Mutating a minibinder against THO complex subunit 1

The target is THO complex subunit 1: MTGEQIESFAIRLGEQWKALAPYLEMKDSDIRQIELDSEDMKMRAKQLLVAWQDQEGAHATPENLITALNKAGLSDLAESLTNDTDSSS

The starting minibinder is: SNFFIIVKPNRVGQPYFVLSPRAKDAVLRRLAEEGIEEKYFRVYPDKDGNYELIVNRLKQPEVYRIVMAIKGN

Predicted starting complex, target first:
């Protein structure tokens, strides 16, 4: 995903970042670090998504993010991201 | 064995530390002496009776130097 896509989605993800984090393979220590680094939910969500992209490289795709969102019970956000990727085709 | 400090990787930031109980006491005393405010770090007990020290990204480099000085003694 591009930096612009991450920035845009971080705003929508907001306070739900912590529910998503375990499904992006973040450990408790990673989550604790994010919480300690900022109180701003957009910044926390961005830090999470940037870390995921850095970890996954070419596998940090919208499809894989959609899969994680659904596993986390965030189906409204997954559907939102699906609609964005379909309209960008 | 009863005094150790281990540097651990973190996926989202700079490294954190695993501290034996005696190391935890020494590190926390030194952080207070150096004026590191408690809002910049958290200490979590682990299942093995040790402690995880996590440090806010702004203070992590200073804490890292302090911890390494203790570890090197």
């Amino acid at each position: 995903m591009t930096g612009e896509q991450i920035e845009s989605f971080a705003i929508r993800l907001g306070e739900q970042w912590k529910a998503l984090a375990p499904y992006l393979e973040m450990k408790d220590s990673d989550i604790r670090q994010i919480e300690l680094d900022s109180e701003d939910m957009k910044m926390r969500a961005k830090q999470l998504l940037v870390a995921w992209q850095d970890q996954e490289g070419a596998h940090a795709t919208p499809e894989n993010l959609i899969t994680a969102l659904n596993k986390a019970g965030l189906s409204d956000l997954a559907e939102s991201l699906t609609n964005d990727t379909d309209s960008s085709s | 064995s009863n005094f150790f400090i281990i540097v651990k990787p973190n996926r989202v930031g700079q490294p954190y530390f695993v501290l034996s109980p005696r190391a935890k006491d020494a590190v926390l005393r030194r952080l207070a002496e150096e004026g590191i405010e408690e809002k910049y770090f958290r200490v979590y007990p682990d299942k093995d009776g040790n402690y995880e020290l996590i440090v806010n990204r702004l203070k992590q480099p200073e804490v890292y130097r302090i911890v390494m000085a203790i570890k090197g003694n």

All structures and binding changes here are computed predictions, and none has been checked by measurement.

With the binder mutations Pro15 to Val and Ile54 to Phe introduced, predicted affinity rises. Phe54 lies against target Ser29, Arg32 and Gln33, as Ile did, while Val15 only grazes Gln33. The larger ring may cover this helix better, though the two effects cannot be separated. This candidate becomes the parent, the best design so far and the base for further mutations.

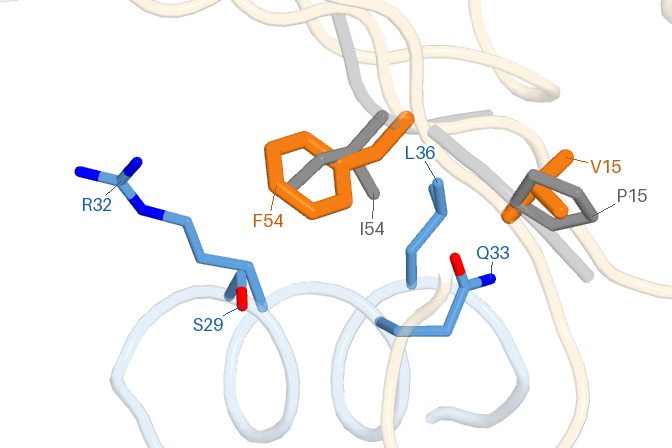
Ile54 to Phe and Pro15 to Val near target Ser29, Arg32 and Gln33, with old side chains gray, new ones orange and target residues blue. In every panel, a dashed line is a polar contact in that particular model; the text counts only contacts that most of the models share.

The thing to know about Arg11 to Glu with Tyr44 to Thr is that the pair weakens the modelled interaction. Glu11 loses the arginine's hydrogen bonds to target Gln55 and the Glu25 backbone, and sets an acid against target Asp30, which is probably unfavorable. Thr44 trades ring packing on target Arg32 for a hydrogen bond. The parent stays.

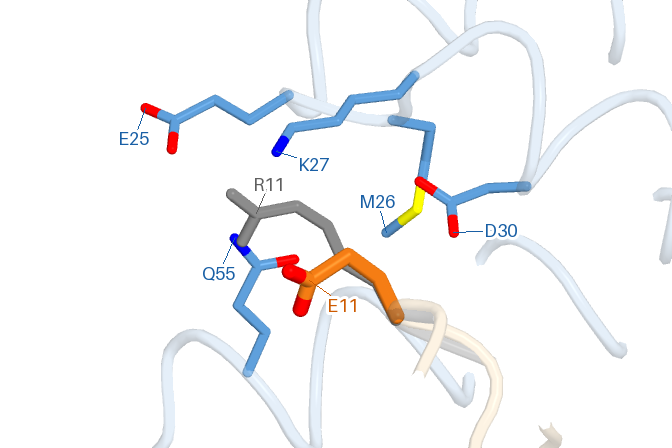
Arg11 to Glu near target Glu25, Met26, Asp30 and Gln55.

The candidate with Asn10 to Leu and Arg11 to Ile is expected to bind more strongly than the parent. Leu10 replaces a hydrogen bond to target Gln33 with packing across Ser29, Asp30 and Gln33. In the adjoining loop, Ile11 keeps its contacts with target Met26 and Asp30, and binder Val12 gains a backbone hydrogen bond to that aspartate. The arginine's side-chain bonds are lost again, so they appear dispensable. Both mutations carry forward.

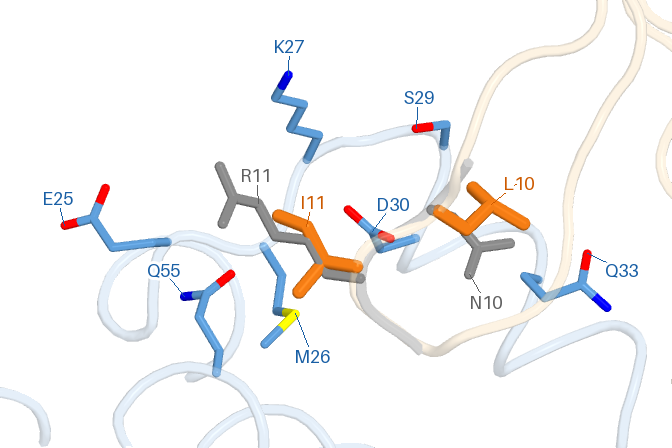
Asn10 to Leu and Arg11 to Ile near target Met26, Ser29, Asp30 and Gln33.

With Phe54 to Trp and Val55 to Phe introduced, predicted affinity falls sharply. In the parent, these strand residues rest on target Ser29 and Arg32 and make a backbone hydrogen bond to Gln33. The candidate cannot be placed reliably, so crowding is only a guess. It is dropped.

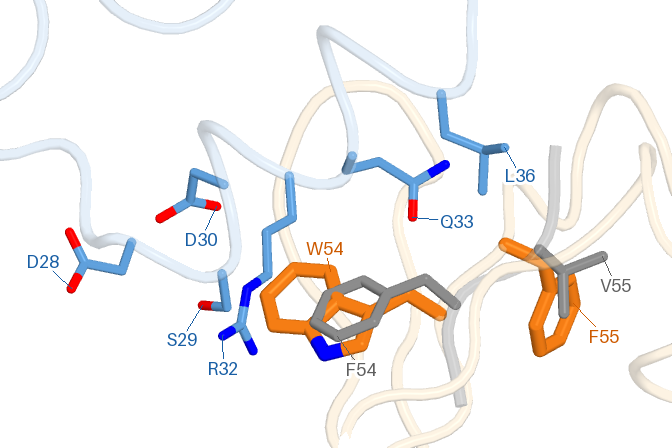
Phe54 to Trp and Val55 to Phe, overlaid on the parent's pose, near target Ser29, Arg32 and Gln33.

The thing to know about Leu10 to Lys with Val12 to Arg is that predicted binding becomes far weaker. No trustworthy complex emerges. The parent's Val12 nestles among target Asp30, Gln33, Ile34 and Ala51, with Leu10 nearby, and long charged side chains may fit poorly there despite the acid. Neither is kept.

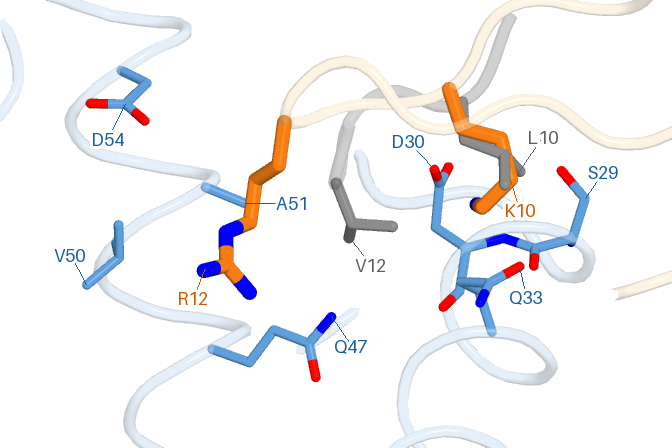
Leu10 to Lys and Val12 to Arg, overlaid on the parent's pose, near target Asp30, Gln33 and Ala51.

The Glu52 to Asp, Asn56 to Asp candidate is expected to bind more weakly than the parent. Asp52 preserves the salt bridge to target Arg32. Asp56 loses a hydrogen bond to the backbone of target Leu36 and brings negative charge close to Asp37, making it the likelier cause. The parent stays.

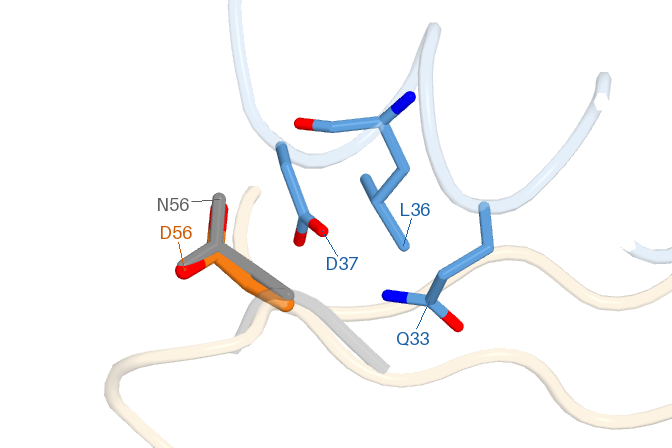
Asn56 to Asp near target Leu36 and Asp37.

With Arg42 to Ile and Glu52 to Ile introduced, computed affinity drops steeply. Position 42 still leans on target Leu36, but Ile52 cannot pair with target Arg32. The missing salt bridge may contribute, although neither mutation is tested alone. Both are discarded.

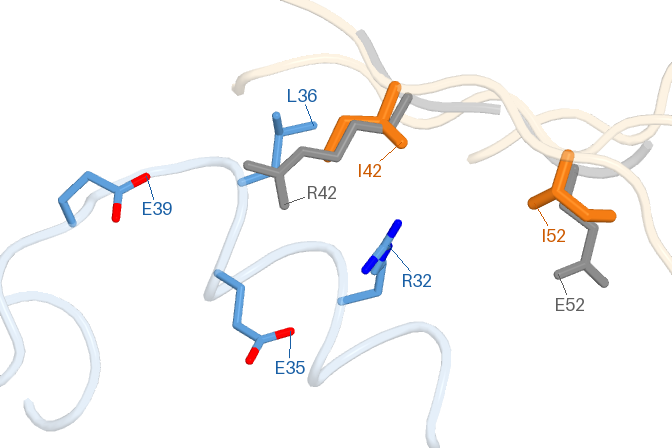
Arg42 to Ile and Glu52 to Ile near target Arg32 and Leu36.

The thing to know about Tyr16 to Glu with Phe54 to Leu is that it greatly weakens the modelled interaction. Both of the parent's rings touch target Ser29, so losing them plausibly removes useful packing, but the candidate's placement is too uncertain to tell. The rings stay.

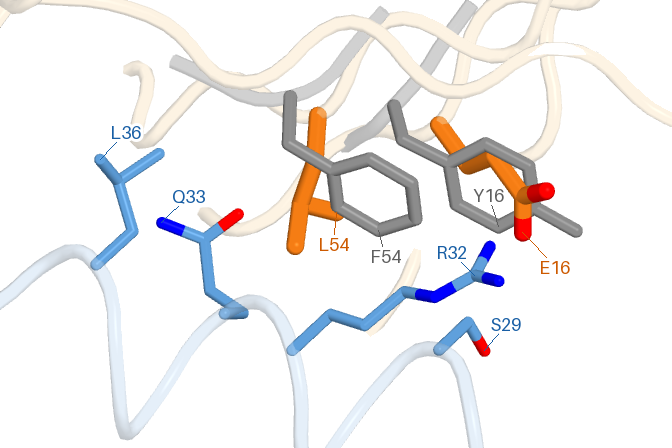
Tyr16 to Glu and Phe54 to Leu, overlaid on the parent's pose, near target Ser29 and Arg32.

The Leu10 to Ala, Glu52 to Lys candidate is predicted to bind far more weakly than the parent. Ala10 gives up target Ser29 and Asp30 and scarcely reaches Gln33, while Lys52 loses the salt bridge. Binder Ile11 and Val12 also lose their backbone hydrogen bonds to target Asp30, suggesting a poorly seated loop. The candidate is dropped.

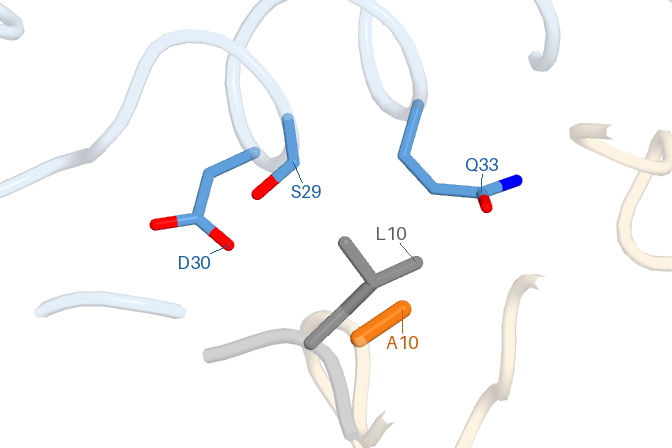
Leu10 to Ala near target Ser29, Asp30 and Gln33.

With Glu52 to Arg and Asn56 to Thr introduced, predicted affinity falls a long way. Arg52 faces the like charge of target Arg32, and Thr56 touches target Leu36 without the former hydrogen bond. The binder shifts, perhaps through repulsion, and its Val12 stops packing against target Asp30, Gln33 and Ile34. The parent stays.

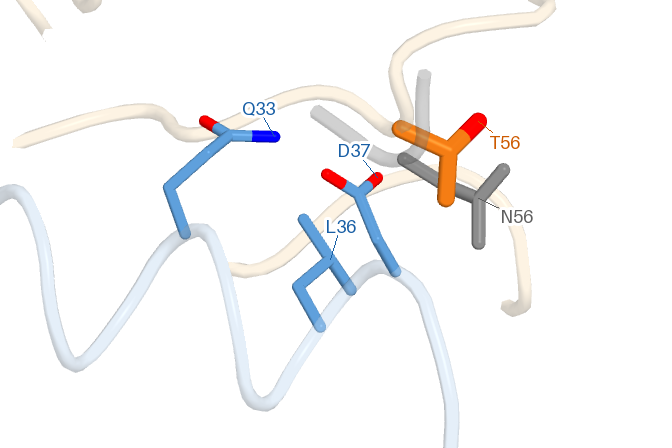
Asn56 to Thr near target Leu36 and Asp37.

The thing to know about Leu10 to Phe with Tyr44 to Asp is that computed binding is much weaker. Phe may be too bulky for the leucine's spot on the target helix, and Asp44 removes the ring that lies against target Arg32. Without a dependable pose, both ideas are speculative. Neither mutation is kept.

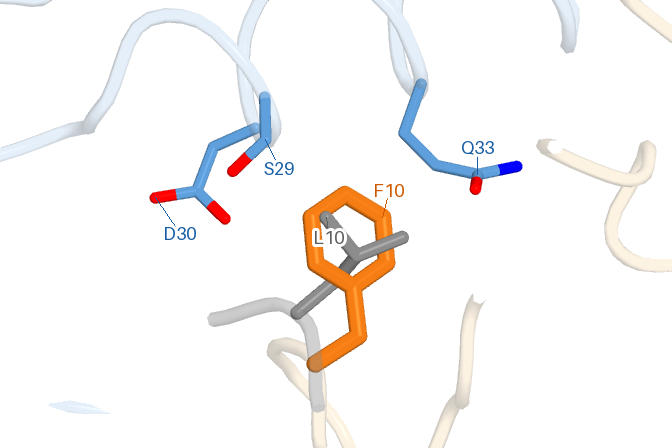
Leu10 to Phe near target Ser29, Asp30 and Gln33.

The Phe41 to Tyr, Asn56 to Tyr candidate is expected to show weaker binding than the parent. Position 41 loses a faint contact with target Leu36. Tyr56 rests on target Asp37 but forfeits the hydrogen bond to the Leu36 backbone, apparently a poor trade. The parent stays.

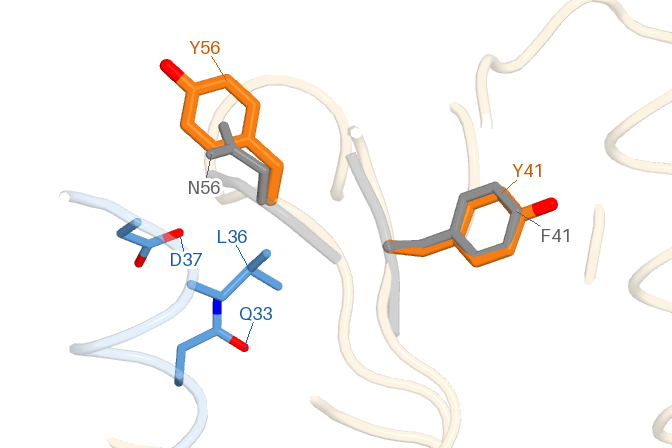
Phe41 to Tyr and Asn56 to Tyr near target Leu36 and Asp37.

With Gln14 to Gly and Asn56 to His introduced, predicted affinity rises. His56, in a loop, lies against target Leu36 and Asp37 and hydrogen bonds to the Asp37 backbone, so its small polar ring seems to supply both packing and bonding. Gly14 sheds marginal contacts with target Gln33 and Asp37 and may also contribute. This is the new parent.

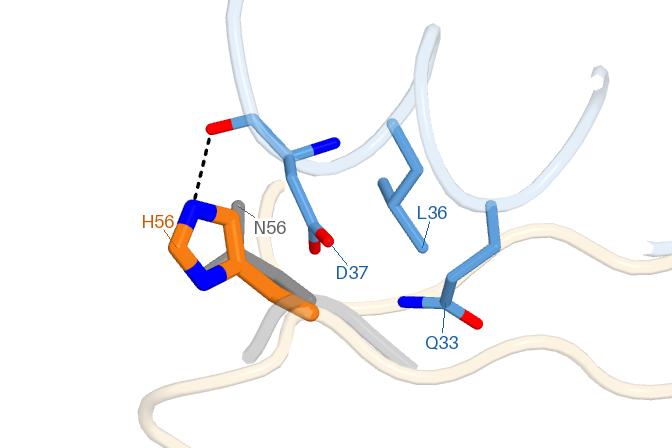
Asn56 to His near target Leu36 and Asp37.

The thing to know about Tyr40 to Phe with Arg42 to Ile is that it leaves the modelled interaction about the same. Position 40 loses only a glancing touch on target Leu36, and Ile42 packs there as Arg does. That tolerance points toward Ile52 as the earlier problem, though the parent has since changed. Neither mutation is adopted.

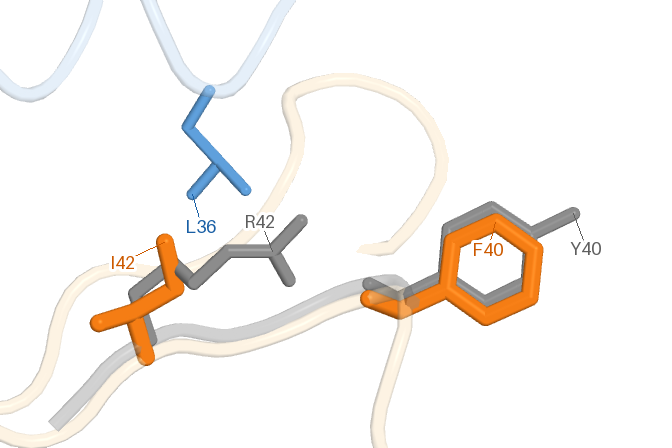
Tyr40 to Phe and Arg42 to Ile near target Leu36.

The Tyr44 to Phe, Glu52 to Asp candidate is expected to bind on par with the parent. The ring contact and salt bridge with target Arg32 both survive, so the hydroxyl and the acid's length seem to matter little. The parent stays.

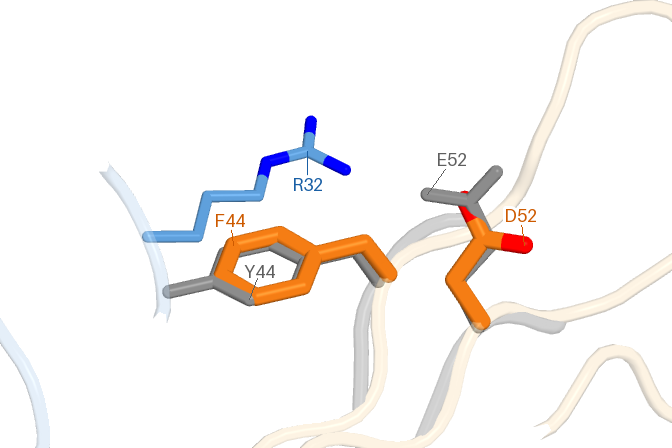
Tyr44 to Phe and Glu52 to Asp near target Arg32.

With Phe41 to Tyr and Glu52 to Lys introduced, predicted affinity holds steady. Position 41 still brushes target Leu36, but the salt bridge to target Arg32 is gone. Earlier candidates lacking it fare badly, and the contacts do not explain the difference. The pair is not carried forward.

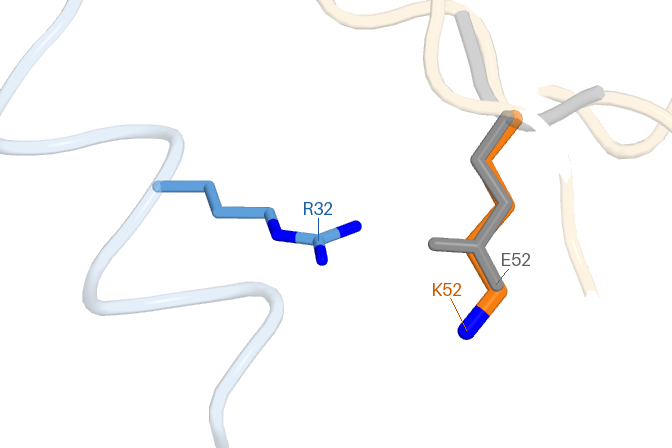
Glu52 to Lys near target Arg32.

The thing to know about Glu52 to Asp with Arg57 to Lys is that computed binding hardly changes. Asp52 retains the salt bridge, and Lys57, on a binder helix, keeps the packing and backbone hydrogen bond with target Asp37, which presumably need no arginine. The parent stays.

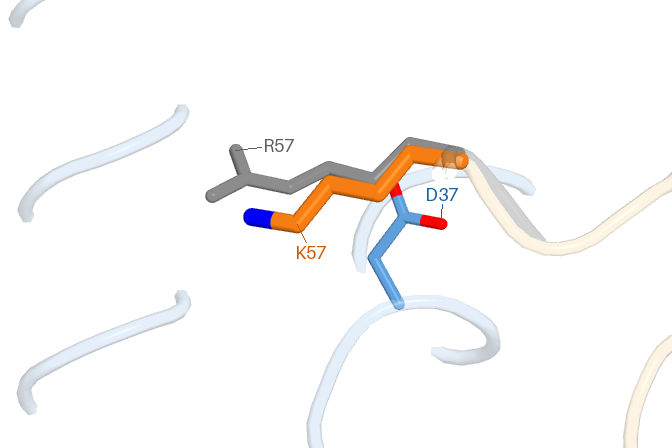
Arg57 to Lys near target Asp37.

The best design overall carries Asn10 to Leu, Arg11 to Ile, Gln14 to Gly, Pro15 to Val, Ile54 to Phe and Asn56 to His. It is predicted to bind far better than the start, with a confidently modelled interface.

Its sequence is: SNFFIIVKPLIVGGVYFVLSPRAKDAVLRRLAEEGIEEKYFRVYPDKDGNYELFVHRLKQPEVYRIVMAIKGN

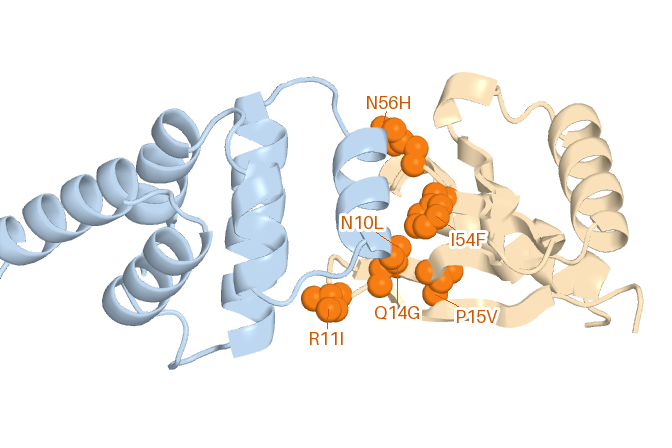
The final complex, with the target pale blue, the binder pale orange and side chains that differ from the start as orange spheres.

The predictions favor a binder that covers the target helix from Ser29 to Asp37 with nonpolar and aromatic side chains, secured by hydrogen bonds from its own backbone to target Asp30, Gln33 and Asp37. On the binder, that means aliphatic Leu10, Ile11 and Val12, rings at 16, 44 and 54, and His56, which both packs and hydrogen bonds. An acid at 52 opposite target Arg32 is the safer choice, although one candidate containing His56 tolerates Lys. Binder position 42 accepts Arg or Ile, and 57 accepts Arg or Lys.

The predictions disfavor binder acids at 11 or 56 beside the target's aspartates, long basic residues at 10 and 12, Ala or Phe at 10, extra bulk at 54 and 55, and removal of the interface rings or the hydrogen bond at 56. Every mutation is tried as part of a pair, so these preferences for single positions remain inferences.